This site posed the problem of covering a long, largely hydrophobic surface while accommodating the charged side chains and exposed backbone scattered along it. The target was a tyrosine-type recombinase/integrase from Eubacteriales, possibly a single domain of it, and the binder was an 80-residue minibinder with two helices joined by a loop.

Target: MSTYISSFSPWISDFFAFRRALGYSDQTYGKNMKAFDLYCAASYPEKSHLTEEIVLGWLEDRCTDIYGKARCLRAFGTYLQAVGQDAYILPDAELSRLFDAVDKIKASKTEPFFNEIAPVMYRLIYTCGLRPREGRELKTENINFQTGELFITHTKRNKDRIVVMSDDMRKLAVAYNEKRKIFGKENEYFFPSWSGRSLSQRQVDYFLKNAWKDANPECKNLPGIRTYDLRHRFASAVLMRWIDKGEILPAKLPYLRTYMGHESLSETIQYIHILPENLVKTSGIDWDVFDELIPEVAEWER

Starting binder: GKEELFATLVQLYREFEKQQHQAEIDAVKALIKLFKKGELTKENIQKVKDDYKEKSQKITDDFLEKWYEAVEKELEKEKS

Modelled complex:
């Protein structure tokens, strides 16, 4: 039964009528939209505009189908804007999908502890802008769990740097550290292989690539991902954050260079060459939402 | 200089975002208009989809071209 009770009810009904006219089944979004309707009726009974607060609040509410909910709300928000409503359209959560897939990595015979390592290691590389080797070879002694400071060492002197974890990342690292004590996996490396050595680049890229495929199950020509690509995405996110705050980018480039451990501004400029393709791929624009609203004509051919 | 380059790159990216978002909205708006007229046929849906894909690709290609041109121009200045 598609009876809706929130202030959004007329627009939800019209949205599904529009989708049925395009040939889509109500089943694709029906469960999630009904759950959204009930959530809005309970938590926002007098609101009729799809705000960021409502969207993010529902994504975090009692639901395991976060990506299905996100796709549903992005499609609905796009519809609302098209009919003239002021609606928040959820940006693509590509990295959230990736990390959810990383969190579901299963223990393997050769690396039975990697399911505990992966959620922490890949997030640390991303949120702290680390090179893959800097993450793989991170020494426990170089982590200050109280301050969140990481001492990132380099083979050449004078290239060492300190980065600071966010509070959330620090808490995750602390929880992981306690868990590895329980498993008897305390080690000079914070992320040891089962044998007690550092993880190989090949292993780390292999597991990430598989998680990436799991995060993008319907993409036919999915470009491969490397752990080093997380570092590029960090640089893109920092630059976009500075853009959003209206900061003067040239004044900030030396800080980014130092934070990422680049030897020269030329290396940072090389990121600027690569950045636009990453921005196209990782922007808040979800190219697949359009295809979910407008079906392939081949489905309708006789 | 470099301040001018980064101001240009910021503007290019923001314009790219605006154009892509507007292209999506315009395509859905066109479909809704067809739906309300009872003209939501397979041919008309395909025309809207094809036009959107062409516009979106042009927006992307134009953004990348302008970005690379701006960066290359600045790098050539640094060599001289």
């Amino acid at each position: 039964m598609s009876t809706y009770i929130s202030s959004f009810s007329p627009w939800i009904s019209d949205f599904f009528a529009f989708r049925r006219a395009l040939g889509y089944s109500d089943q694709t979004y029906g469960k999630n939209m009904k759950a959204f309707d009930l959530y809005c009726a309970a938590s926002y009974p007098e609101k009729s505009h799809l705000t960021e607060e409502i969207v993010l609040g529902w994504l975090e509410d009692r639901c395991t189908d976060i990506y299905g909910k996100a796709r549903c709300l992005r499609a609905f928000g796009t519809y609302l804007q098209a009919v003239g409503q002021d609606a928040y359209i959820l940006p693509d959560a590509e990295l959230s999908r990736l990390f959810d897939a990383v969190d579901k990595i299963k223990a393997s015979k050769t690396e039975p502890f990697f399911n505990e390592i992966a959620p922490v290691m890949y997030r640390l590389i991303y949120t702290c802008g680390l090179r893959p080797r800097e993450g793989r070879e991170l020494k426990t002694e170089n982590i200050n769990f109280q301050t969140g400071e990481l001492f990132i060492t380099h083979t050449k002197r004078n290239k060492d740097r300190i980065v600071v974890m966010s509070d959330d990342m620090r808490k995750l690292a602390v929880a992981y550290n306690e868990k590895r004590k329980i498993f008897g996996k305390e080690n000079e490396y914070f992320f040891p292989s089962w044998s007690g050595r550092s993880l190989s680049q090949r292993q780390v890229d292999y597991f990430l690539k598989n998680a990436w495929k799991d995060a993008n199950p319907e993409c036919k020509n999915l470009p491969g991902i490397r752990t080093y690509d997380l570092r590029h995405r960090f640089a893109s996110a920092v630059l976009m954050r500075w853009i959003d705050k209206g900061e003067i980018l040239p004044a900030k480039l030396p800080y980014l260079r130092t934070y990422m451990g680049h030897e020269s501004l030329s290396e940072t400029i090389q990121y600027i060459h690569i950045l636009p393709e990453n921005l196209v791929k990782t922007s808040g624009i979800d190219w697949d939402v359009f295809d979910e609203l407008i079906p392939e004509v081949a489905e309708w051919e006789r | 200089g470099k301040e001018e380059l980064f101001a240009t790159l910021v503007q290019l990216y923001r314009e790219f975002e605006k154009q892509q978002h507007q292209a999506e909205i315009d395509a859905v708006k066109a479909l809704i208009k067809l739906f309300k007229k009872g003209e939501l046929t397979k041919e008309n849906i395909q025309k809207v989809k094809d036009d959107y894909k062409e516009k979106s690709q042009k927006i992307t290609d134009d953004f990348l071209e302008k970005w690379y041109e701006a960066v290359e121009k600045e790098l050539e200045k640094e060599k001289s």

All structures were modeled rather than measured, so every effect on binding is a prediction. Each candidate was made from, and compared with, the template, meaning the best design up to that point.

## Candidate 1: V71I

V71I enlarged a side chain in the binder's second helix that rested against target H273. Predicted affinity held level, and the template stayed. Isoleucine also reached target I272, but binder W67 lost touch with target L279, so gain and loss may have canceled.

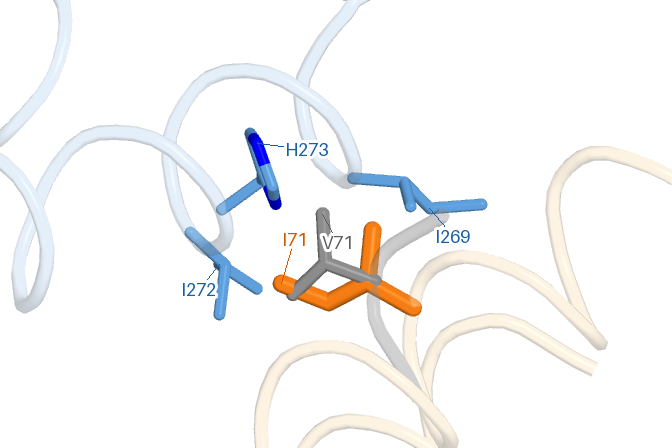
V71I with target I269, I272 and H273; in close-ups, the old side chain is gray, the new one orange and the target's residues blue. Dashes in these pictures mark polar contacts in a single prediction; only those that persist from model to model count as bonds in the text.

## Candidate 2: F6L and Y52F

F6L replaced a first-helix ring lying against target L249, P250, L253 and I272, while Y52F removed the hydroxyl from a second-helix ring beside target F290. The pair ranked about even with the template and was dropped. L6 merely grazed target I243, and F52 met target W287 and F290. The contacts did not explain why giving up so much packing cost nothing apparent.

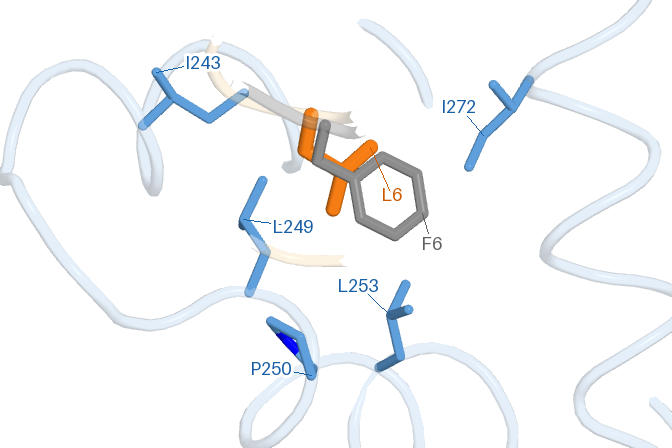
F6L with target I243, L249, P250, L253 and I272.

## Candidate 3: E17T

E17T removed a first-helix charge that only brushed target I285. The candidate scored alongside the template, which was kept. Threonine made similarly faint contact with target S283, suggesting that neither side chain contributed much.

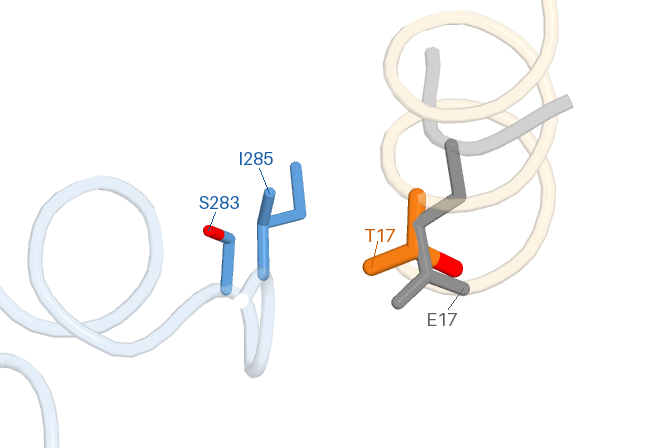
E17T with target S283 and I285.

## Candidate 4: I45W and Q46M

I45W and Q46M changed neighbors in the second helix, where I45 touched target L22 and W300 and Q46 touched target V297. The candidate underperformed in silico and was discarded. It could not be placed reliably on the target, leaving no new contacts to read. Tryptophan may have been too bulky, but the two edits could not be separated.

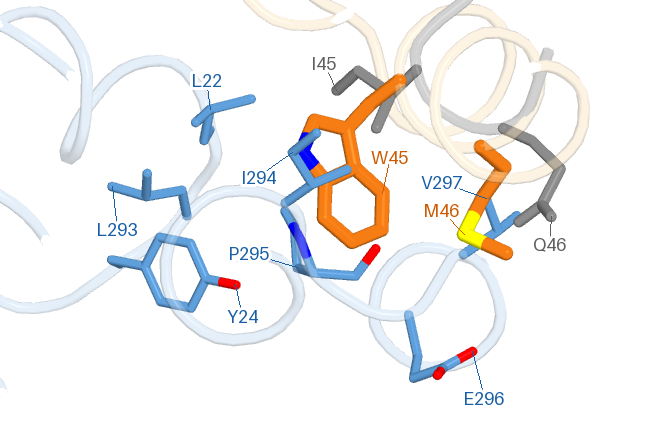
I45W and Q46M, laid onto the earlier design's pose, with target L22, Y24 and L293 through V297.

## Candidate 5: E24M

E24M replaced a first-helix glutamate that skimmed target I285 and F290. Predicted affinity rose, and this became the template. Methionine settled against the target's F290 ring. A flexible, nonpolar chain probably suited that aromatic surface better than a carboxylate, which is costly to strip of water.

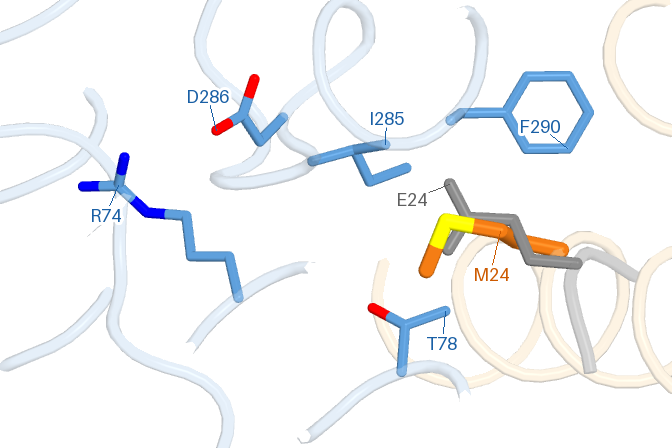
E24M with target R74, T78, I285, D286 and F290.

## Candidate 6: K2L

K2L changed a lysine at the start of the first helix that had no consistent partner on the target. By the model, binding was no more or less likely, and the edit was left behind. Leucine just reached target P250, probably burying too little surface to matter.

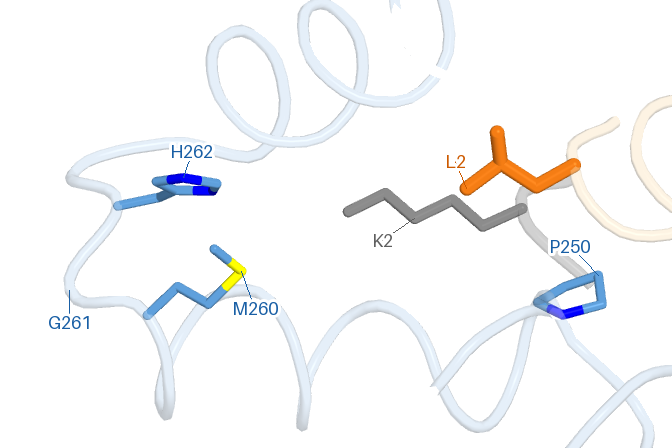
K2L with target P250, M260, G261 and H262.

## Candidate 7: Y52F

Y52F came up alone, at a ring that in this template contacted target W287 and F290. The ranking was essentially unchanged, so tyrosine stayed. Phenylalanine kept both aromatic partners, which suggested that the hydroxyl was dispensable.

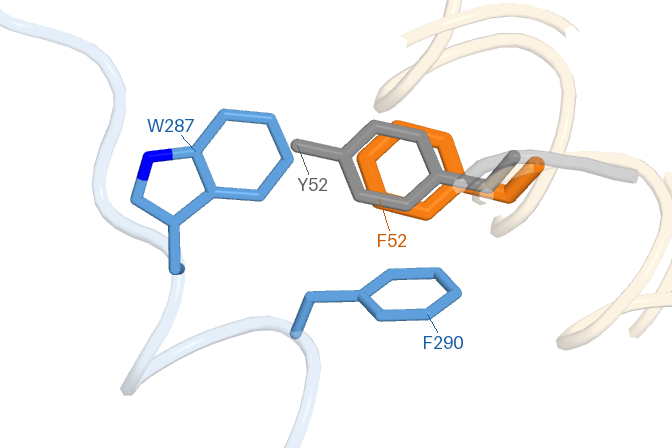
Y52F with target W287 and F290.

## Candidate 8: I25V and K29S

I25V and K29S shortened two first-helix side chains, the isoleucine lying against target Q81 and A82 and the lysine against A82. This candidate scored above the template and replaced it. Valine kept the same partners, and serine added a hydrogen bond to the target's A82 backbone. Binder V28 also gained target L293 and I294, while binder H21 gained target I89. Smaller side chains may have let the helix sit closer, though neither edit could be credited alone.

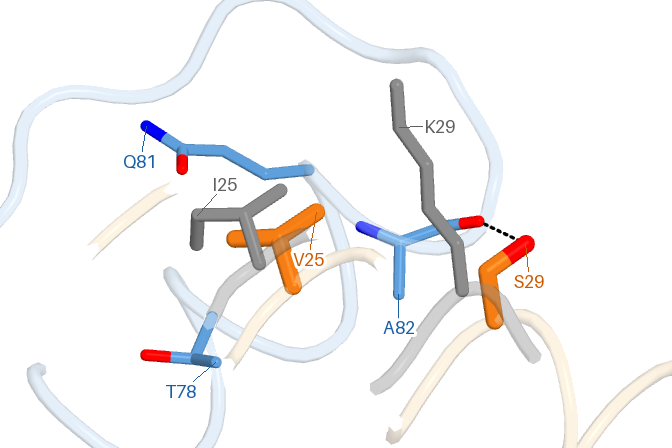
I25V and K29S with target T78, Q81 and A82.

## Candidate 9: I45E

I45E put a charge in the second helix where isoleucine now met target P295, V297 and W300. Predicted affinity fell, and the edit was rejected. Glutamate touched only target L22, and binder K42 lost target V297 and W300. A carboxylate was probably a poor match for this nonpolar patch.

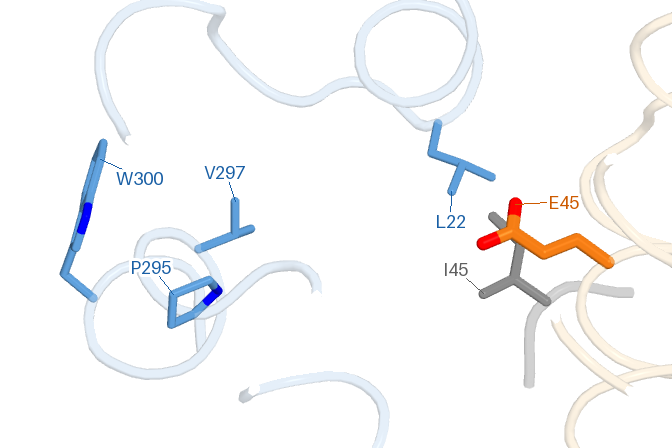
I45E with target L22, P295, V297 and W300.

## Candidate 10: L40Y

L40Y introduced an aromatic ring in the binder's loop, where leucine rested on target A21 and L22. The candidate ranked far worse, and leucine was retained. No dependable bound arrangement emerged, so the explanation that a large, rigid ring did not fit here remained a guess.

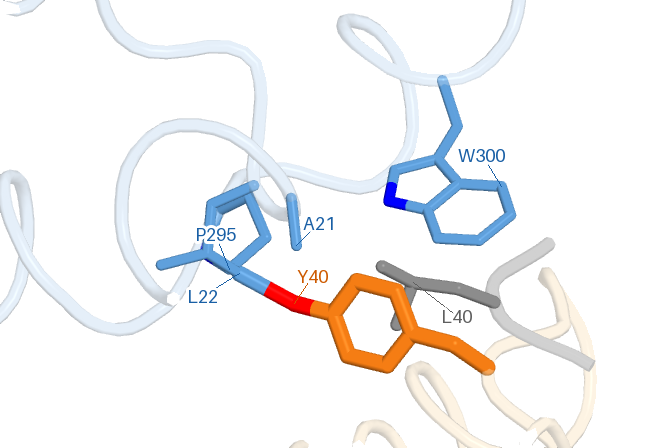
L40Y with target A21, L22, P295 and W300.

## Candidate 11: E72L

E72L replaced a glutamate late in the second helix that lightly touched target H273. It outperformed the template in silico and was carried forward. Leucine itself made no stable target contact. Elsewhere, binder A7 gained target L249 and P250, binder F6 traded target L249 for T268, and binder W67 lost its hydrogen bond to the target's I272 backbone. The benefit was presumably indirect, perhaps because leucine favors helices, but the contacts did not settle it.

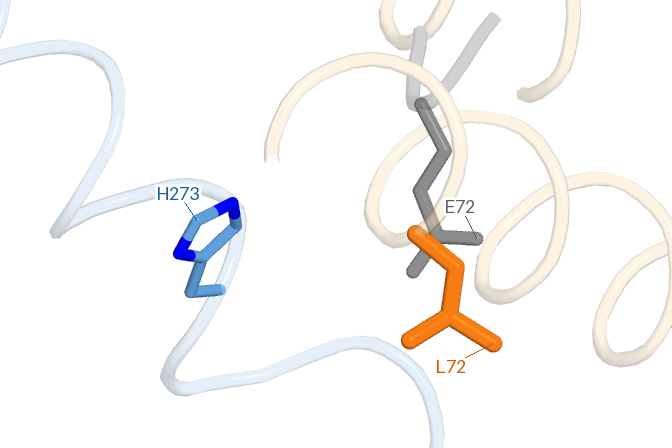
E72L with target H273.

## Candidate 12: I45H and K49M

I45H altered the second-helix isoleucine facing target P295, V297 and W300. K49M removed a nearby lysine that lay along target I294 and V297, hydrogen-bonded to the P295 backbone and formed a salt bridge with E296. Predicted affinity fell sharply, and neither edit was kept. H45 contacted target L22, I294, P295 and W300, while M49 contacted F290 and I294 but could make neither polar bond. That loss, the more polar side chain at 45, or both could have been responsible.

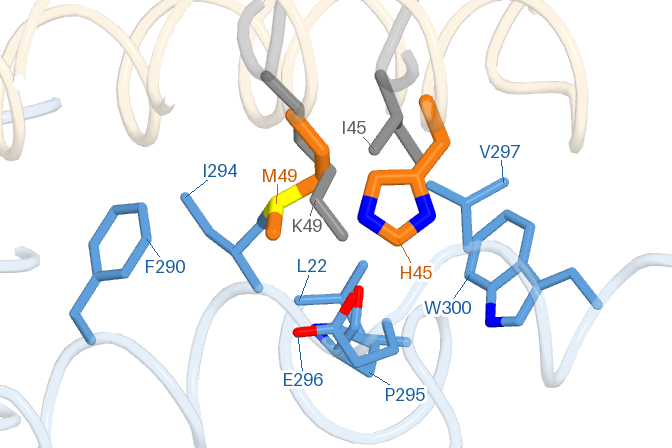
I45H and K49M with target L22, F290, I294 through V297, and W300.

## Candidate 13: V25T

V25T swapped a methyl for a hydroxyl on the first-helix valine touching target Q81 and A82. The candidate scored far below the template and was set aside. Threonine kept both partners, although distant binder residues F6 and A7 lost some packing. Partly burying a hydroxyl may have been costly, but the local contacts did not account for so large a drop.

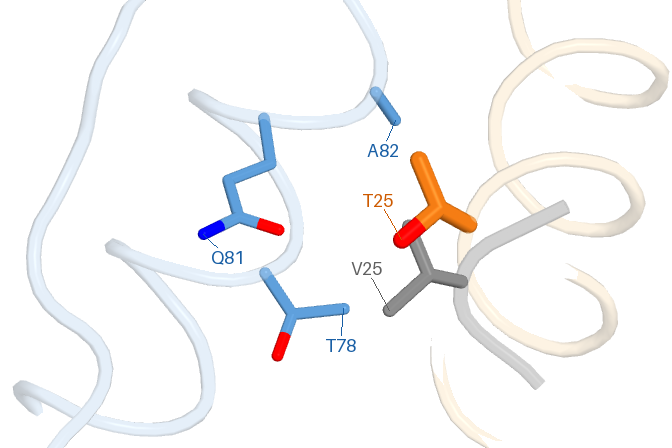
V25T with target T78, Q81 and A82.

## Candidate 14: R14K and I32F

R14K and I32F both lay in the first helix. The arginine had lain across target M240 and I243 and formed a salt bridge with D244, and the isoleucine had nestled among target F18, Y79, A82 and V83. The model made this candidate much less likely to bind, so the template stood. K14 found no lasting partner, binder K18 also lost its bridge to target D244, and F32 lost target A82. Lysine may have lacked arginine's reach, or the ring may have crowded its pocket; neither edit was tested alone.

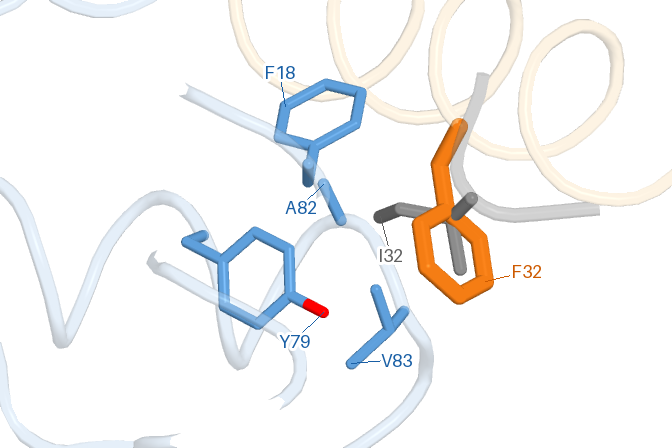
I32F with target F18, Y79, A82 and V83.

## Candidate 15: F35L and L40F

F35L shrank a first-helix side chain covering target A17, F18 and A21, while L40F enlarged the loop residue against target A21, L22 and W300. The pair ranked much worse and was not adopted. L35 no longer reached target A17, whereas F40 kept leucine's partners. Together with L40Y, this hinted that the loop position disfavored rings, though the smaller residue at 35 could equally have been the cause.

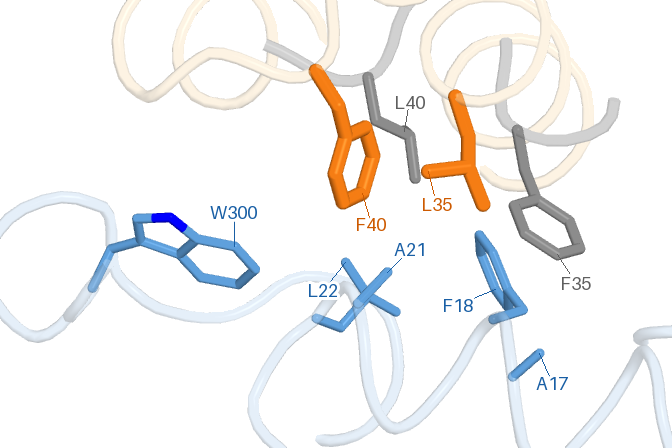
L40F and F35L with target A17, F18, A21, L22 and W300.

## What the predictions favored

The best design was candidate 11, which carried E24M, I25V, K29S and E72L. It ranked far better than the start, with a confidently modeled interface.

Final binder: GKEELFATLVQLYREFEKQQHQAMVDAVSALIKLFKKGELTKENIQKVKDDYKEKSQKITDDFLEKWYEAVLKELEKEKS

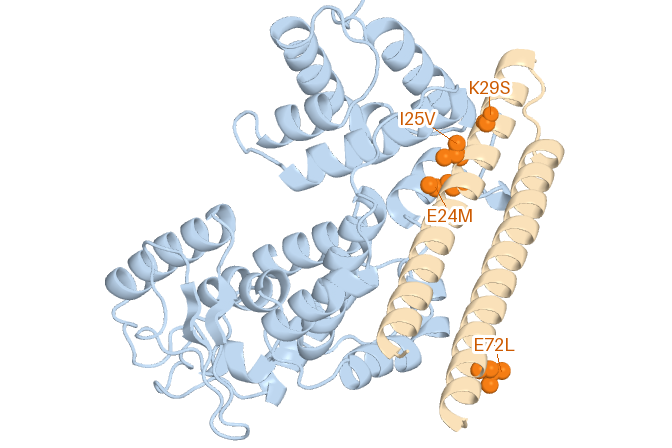
The final complex, with the target pale blue, the binder pale orange and side chains that differ from the start as orange spheres.

The predictions favored nonpolar side chains of fitting size: methionine at binder 24 against target F290, valine at 25 against Q81 and A82, leucine at 40 against A21, L22 and W300, and isoleucine at 45 against P295, V297 and W300. Binder I32 and F35 covered the patch around target F18, though they were changed only in pairs of edits. Binder V10, Y13, V28 and W67 added packing that went untested, and leucine at 72 helped without steady contact.

The favored design also held polar links from binder R14 to target D244, binder K49 to target E296 and P295, and binder S29 to the target's A82 backbone, although none was tested in isolation. The changes to avoid, by the model, were a hydroxyl at binder 25, a negative charge at 45 and tyrosine at 40, along with, less certainly, other rings at 32, 40 or 45, a smaller residue at 35, and loss of the salt bridges at 14 and 49.